# A nanobody on an AraC/XylS family regulator

The starting design was a 115-residue nanobody, modelled against an AraC/XylS family transcriptional regulator from Enterobacteriaceae, possibly just one domain of that protein. All structures and binding effects described here came from computation, not from experiment.

Target sequence: MRARCSSSGSRICPAQVRQLIMLSPAQAWSVSRVAKMLFLGESTLRRRLQQESQSFRQIVEEVRMAHALGQLQTTSRPIGEIAQNSGYQSGSRFTARFRQHYGLLPKHVR

Starting nanobody: QVQLQESGGGLVQAGGSLRLSCAVSGITDSNYLSYWYRQAPGKQRELVAIIGSEIHDFYADSAKGRFTISRDNTKNTVYLQMDNLKPEDTAVYYCNAEDRGRRYWGQGTQVTVSS

Modelled complex:
Amino acid sequence: MRARCSSSGSRICPAQVRQLIMLSPAQAWSVSRVAKMLFLGESTLRRRLQQESQSFRQIVEEVRMAHALGQLQTTSRPIGEIAQNSGYQSGSRFTARFRQHYGLLPKHVR
Amino acid sequence: QVQLQESGGGLVQAGGSLRLSCAVSGITDSNYLSYWYRQAPGKQRELVAIIGSEIHDFYADSAKGRFTISRDNTKNTVYLQMDNLKPEDTAVYYCNAEDRGRRYWGQGTQVTVSS
């Protein structure tokens, strides 16, 4: 049985990192910041994520994209505003990453 | 200057409850994250819960379903409600806050859960 995120140990898993990013998806997240929050070294955090075949950048993007999708489907906010609230400074970059992630343009999921 | 002061620790029997308080002063960032950590004897300090300005809170797996973090902005106080306490919850509990990239710690409050 593969190791999973559990309540019983100091084992760090991608789900814990995802939950931390979800606190404020648009903030400037870094491995260093999350490592400090978890009382770990940066290399230790990177190694534990790699053991689950995950990278920090992938997790941040996953959280930001899910946040953006939620806002697109539950609000009428302009897409540019949703991009900014999801941590993207450029609407065109947001749209490109969103399409890469979901296979659809932001306007098409409303 | 940022200052944090914990209170509310004590001795409690297993199955009991405690509410910890962290009085926060000197914070300038209205969107700061507040944290509870704990450290049992001979163990590394570990994250318990985080509250931010958003609707999402973070709980370590050991705290989920038993502990609740909350904030009273009128009192600048962060709380940790701990229910159904177990001997494994025995530790010094610390609050912590981040303001403009710097982390500040309180002195800690002892929680002891007897079996």
């Amino acid at each position: 049985m593969r190791a999973r995120c559990s309540s019983s140990g100091s084992r760090i898993c991608p789900a814990q990192v995802r939950q931390l990013i979800m606190l404020s998806p648009a903030q400037a997240w870094s491995v260093s910041r999350v490592a400090k929050m978890l009382f770990l070294g940066e290399s230790t955090l990177r190694r534990r994520l790699q053991q689950e075949s995950q990278s920090f950048r992938q997790i941040v993007e996953e959280v930001r994209m899910a946040h953006a999708l939620g806002q697109l489907q539950t609000t009428s906010r302009p897409i540019g505003e949703i991009a900014q609230n999801s941590g993207y400074q450029s609407g065109s970059r947001f749209t490109a990453r969103f399409r890469q992630h979901y296979g659809l343009l932001p306007k098409h999921v409303r | 200057q940022v200052q944090l002061q914990e209170s509310g620790g004590g001795l409690v029997q297993a199955g009991g409850s405690l509410r910890l308080s962290c009085a926060v002063s000197g914070i300038t960032d209205s969107n700061y994250l507040s944290y509870w950590y704990r450290q049992a004897p001979g163990k590394q300090r570990e994250l318990v819960a985080i509250i931010g300005s958003e609707i999402h809170d973070f709980y370590a797996d050991s705290a989920k379903g038993r502990f609740t973090i909350s904030r009273d902005n009128t009192k600048n106080t962060v709380y940790l409600q701990m229910d159904n306490l177990k001997p494994e919850d025995t530790a010094v509990y610390y609050c912590n806050a981040e303001d403009r990239g710097r982390r500040y710690w309180g002195q800690g409050t002892q929680v002891t859960v007897s079996s």

Residues are numbered sequentially along each chain, without an antibody scheme. The nanobody's CDR2 residues I50, E54 and F58 gathered around target L23. Its Y35 and Y37 lay against target M37, its framework residues R45 and W105 met target F39, and E98 in CDR3 formed a salt bridge with target R33. Each design was made from, and compared with, the best sequence so far, called the parent sequence.

## CDR2 and the salt bridge

The first substitution was E54W, at a glutamate resting against target L23. Predicted binding was much weaker, and the model found no reliable placement for the nanobody. The large indole ring may have been hard to accommodate there.

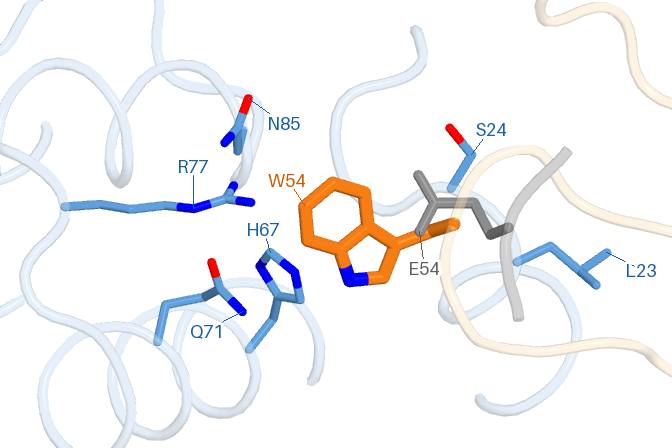
Nanobody substitution E54W with target L23 and S24; in the close-ups, old side chains are gray, new ones orange and target residues blue. Throughout, dashed lines are the polar contacts of just the one model drawn; only those that persist from model to model count as bonds in the text.

The next design combined L33D, F58Y and E98D. In CDR1, L33 had grazed target R33 and M37; F58 had covered Q19, L20 and L23; and E98 had paired with R33. Together they made predicted binding far weaker and left the pose uncertain. A shorter acid at 98 or a charge near M37 could have been responsible.

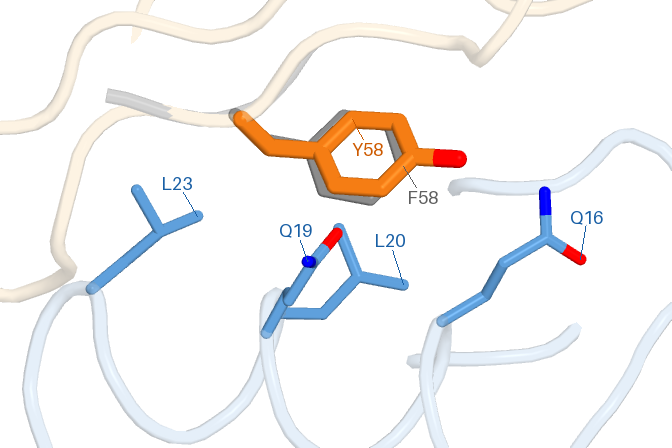
F58Y with target Q16, Q19, L20 and L23.

E98R, on its own, reversed the charge facing target R33. Predicted binding was again much weaker, with no dependable arrangement of the chains. The likely cause was the exchange of an attractive ion pair for two repelling arginines.

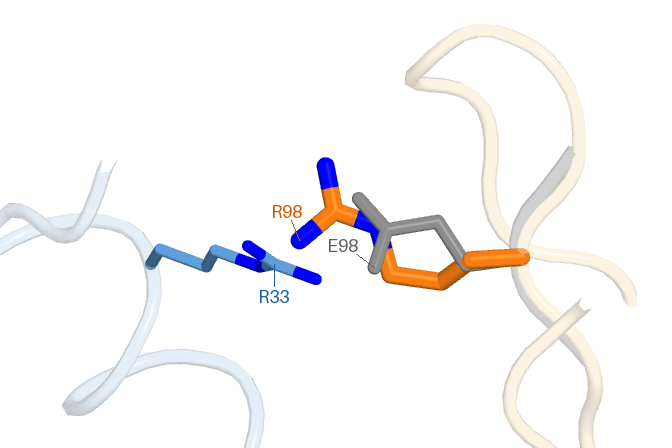
E98R with target R33.

R103S shortened a CDR3 side chain that brushed target K36 and M37. Predicted binding was essentially unchanged, and the parent sequence stayed. The serine made no lasting contact, while nanobody Q44 settled against target F39. The arginine had apparently contributed little.

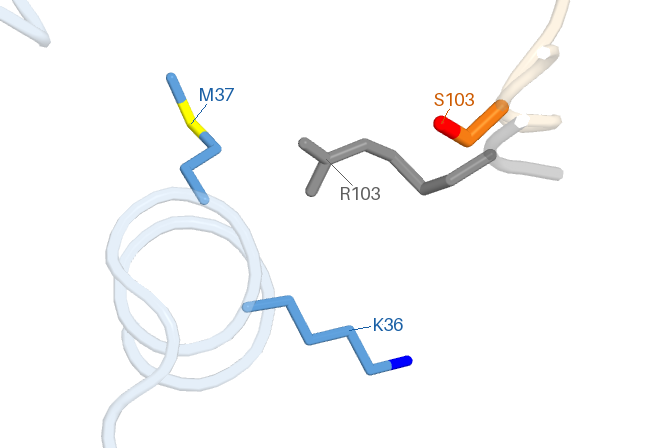
R103S with target K36 and M37.

E54W, F58M and E98W together replaced two neighbors of target L23 and the partner of R33. This design had far weaker predicted binding and no convincing pose. E54W had already been costly alone and tryptophan at 98 could not form a salt bridge, so little could be learned about the methionine.

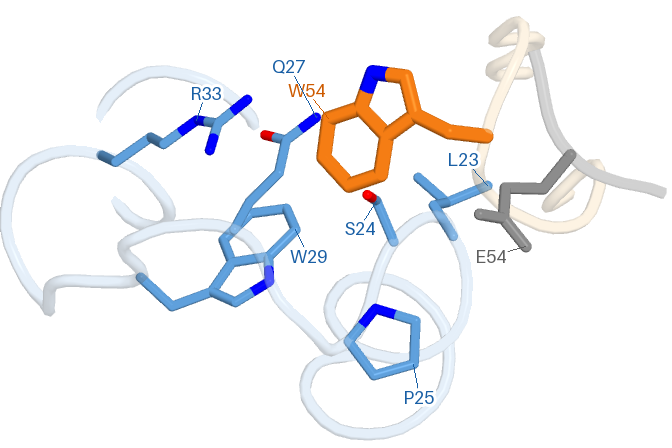
E54W with target L23, S24, Q27 and W29.

## The surface around target L23

D57T altered a CDR2 residue in light contact with target L23, and the accompanying R100G removed a CDR3 side chain with no regular partner. Predicted binding was stronger, and this design became the parent sequence. T57 still only skimmed L23 and G100 stayed out of contact, but the backbone of nanobody N31 gained a hydrogen bond to target Q27, and nanobody H56 packed against L23. The loops may have settled differently, though neither substitution could be credited individually.

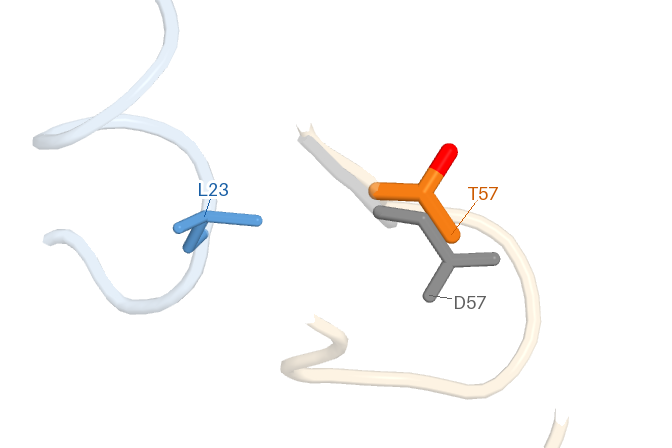
D57T with target L23.

L33W enlarged a CDR1 leucine that by then leaned on target L23. The result was stronger predicted binding, and the tryptophan was carried forward. It spanned target L23, S24, Q27, W29 and M37. Nanobody Y37 also gained a hydrogen bond to the target's K36 backbone, while the N31 bond was lost. The broad ring probably suited this partly hydrophobic patch by covering surface beyond the reach of leucine.

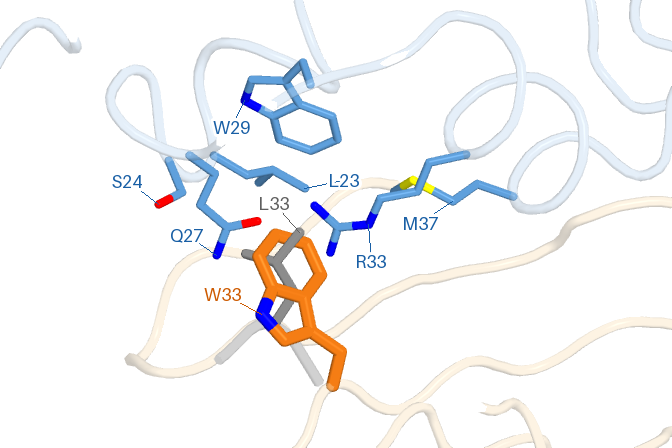
L33W with target L23, S24, Q27, W29 and M37.

Y35F, F58Y and E98V came together, changing the residue against target M37, the ring over Q19, L20 and L23, and the acid opposite R33. Predicted binding became much weaker, and no trustworthy pose emerged. Losing the salt bridge seemed the likeliest explanation, since the other substitutions only removed or added a hydroxyl.

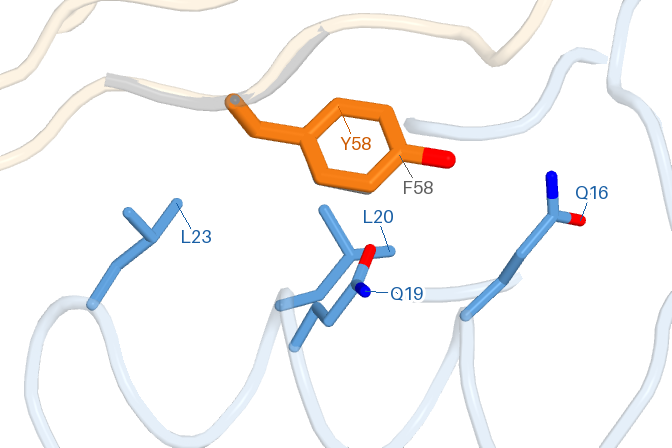
F58Y with target Q16, Q19, L20 and L23.

F58L alone put a branched aliphatic side chain in place of the ring on target Q19, L20 and L23. Predicted binding was weaker. Leucine reached the same residues, so the identity of its partners did not explain the loss; a flat ring may simply have covered that helix face more fully.

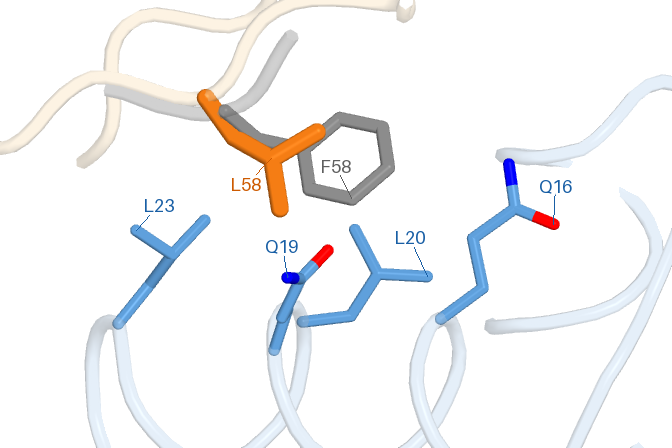
F58L with target Q16, Q19, L20 and L23.

Another design joined W33L, H56L and E98F. W33 had stretched from target L23 to M37, H56 had only just reached L23, and E98 had held R33. Predicted binding proved far weaker, with the nanobody's position unresolved. Giving up both the tryptophan and the ion pair plausibly accounted for this, leaving the effect of H56L unknown.

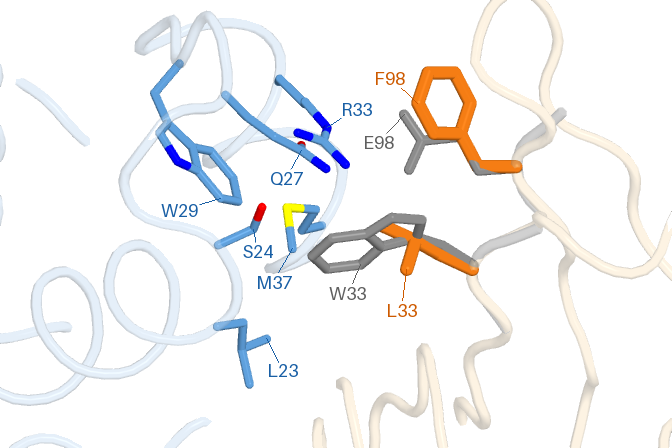
W33L and E98F with target L23, W29, R33 and M37.

T57E and F58W changed adjacent residues, one at the fringe of target L23 and the other on Q19, L20 and L23. The pair gave much weaker predicted binding and no credible complex. The larger ring may have crowded the helix, or the added charge may have been unwelcome.

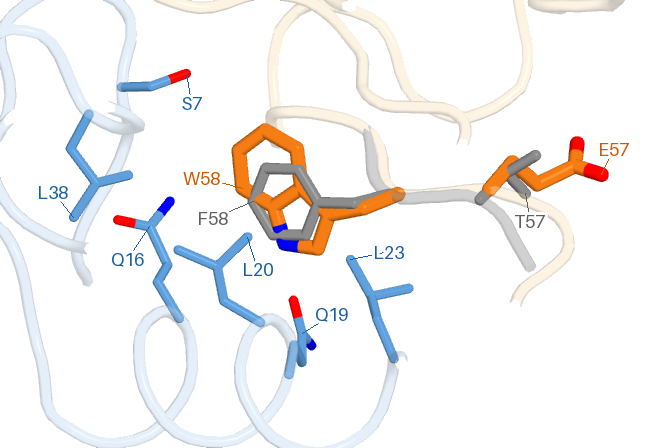
F58W and T57E with target Q16, Q19, L20 and L23.

## The Q16–L23 helix and the neighborhood of M37

Y35M, G52S and F58Y were introduced together. Y35 had rested on target M37, G52 had lacked a consistent partner, and F58 had covered Q19, L20 and L23. Predicted binding was stronger, and all three entered the parent sequence. Y58 kept the ring's packing and added a hydrogen bond to target Q16, whereas M35 only grazed M37 and S52 made no persistent contact. That bond was a plausible, though not isolated, source of the gain. The earlier designs containing F58Y had probably suffered from their other substitutions, which both times included one at E98.

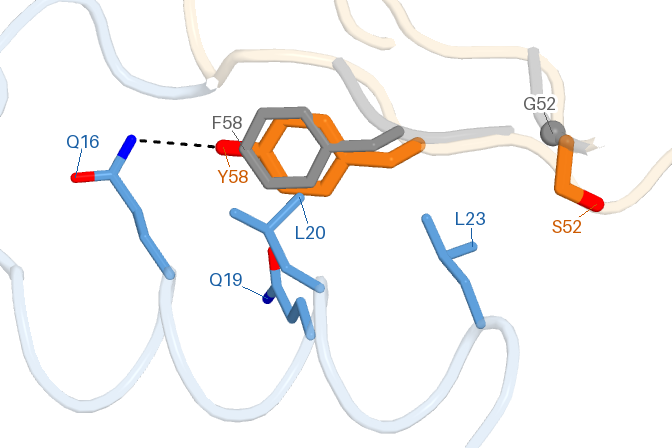
F58Y and G52S with target Q16, Q19, L20 and L23.

Y58D and R103P replaced the tyrosine bonded to target Q16 and an arginine that now lay against K36. Predicted binding turned out far weaker, and the pose was no longer well defined. A short, charged aspartate was likely a poor cover for target L20 and L23, and proline may also have distorted CDR3.

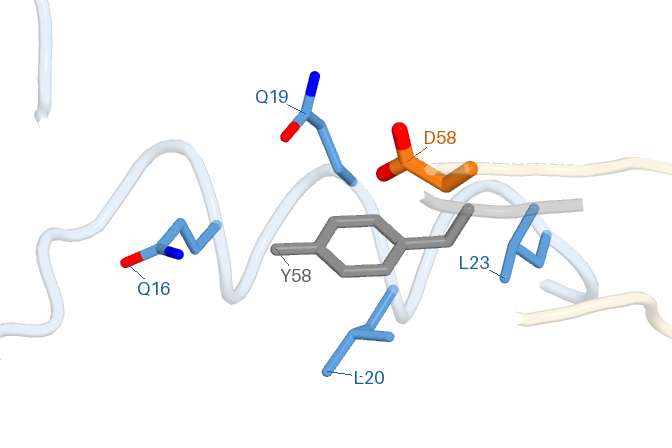
Y58D with target Q16, Q19, L20 and L23.

E54G removed a side chain that at this stage just brushed target S24. Predicted binding stayed about the same, and the substitution was not kept. Glycine had no stable contact. Nanobody R103 gained a hydrogen bond to the target's K36 backbone, and H56 lost one to the L23 backbone. Read alongside E54W, this suggested that the glutamate was dispensable but that great bulk was poorly tolerated.

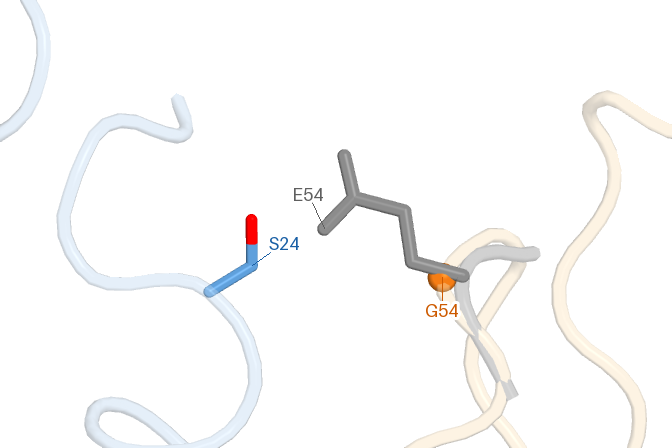
E54G with target S24.

I50L and T57M changed two CDR2 residues touching target L23, the first firmly and the second lightly. There was no clear change in predicted binding, so the parent sequence stood. L50 packed on target M37 instead, M57 remained marginal, and nanobody R103 again bonded to the K36 backbone. One hydrophobic contact seemed to have been traded for another.

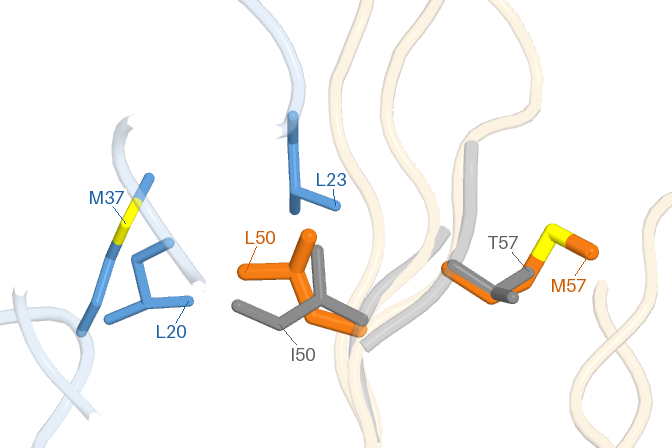
I50L and T57M with target L20, L23 and M37.

W33Y, T57D and Y58D altered the ring spanning target L23 to M37, the threonine near L23, and the ring on the Q16–L23 helix. Predicted binding was much weaker, without a reliable pose. Two acids near the target's leucines may have been the main burden, so tyrosine at 33 could not be judged separately.

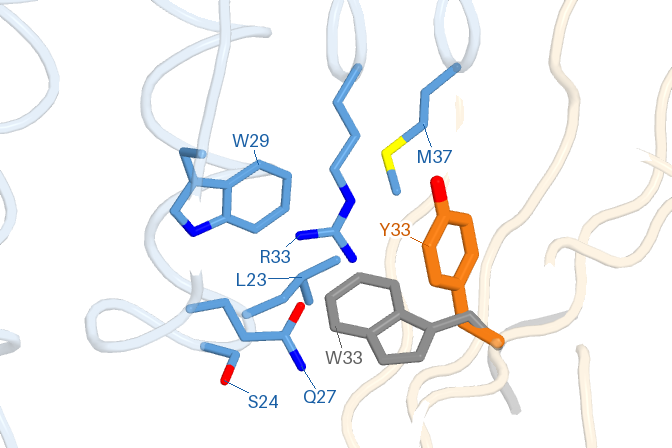
W33Y with target L23, S24, Q27, W29 and M37.

## What the target asked of a binder

The best design overall carried L33W, Y35M, G52S, D57T, F58Y and R100G. Its predicted binding was far stronger than that of the starting design, and its interface was modelled with confidence.

Its sequence: QVQLQESGGGLVQAGGSLRLSCAVSGITDSNYWSMWYRQAPGKQRELVAIISSEIHTYYADSAKGRFTISRDNTKNTVYLQMDNLKPEDTAVYYCNAEDGGRRYWGQGTQVTVSS

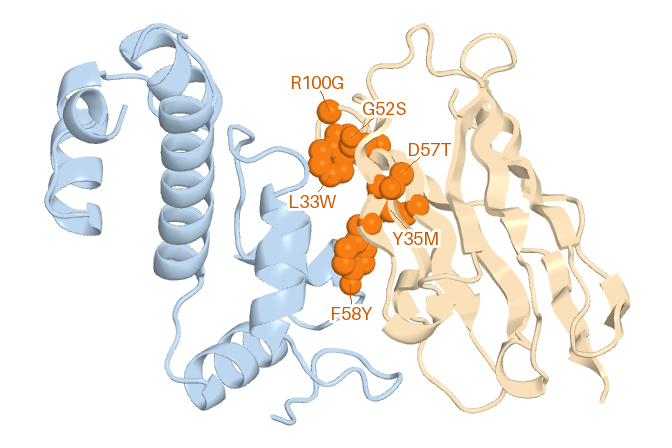
The whole final complex, with the target pale blue, the nanobody pale orange and the side chains that differ from the start as orange spheres.

The predictions favored two aromatic side chains around target L23: tryptophan at nanobody position 33, reaching across to W29 and M37, and tyrosine at 58, covering Q19 and L20 while bonding to Q16. They also favored glutamate at 98 opposite target R33. Every design that replaced it had much weaker predicted binding, although only E98R was tested alone.

Framework residues, left unvaried, completed the modelled interface. Nanobody Y37 bonded to the target backbone at K36 and M37 and joined Q44, R45 and W105 around target F39, while R45 and E46 bonded to target S7 and S8.

The models tolerated glycine at 54, serine at 103, and leucine at 50 paired with methionine at 57. They argued against tryptophan at 54, positive charge at 98 and leucine at 58, and, on evidence from combined substitutions only, against aspartate or tryptophan at 58.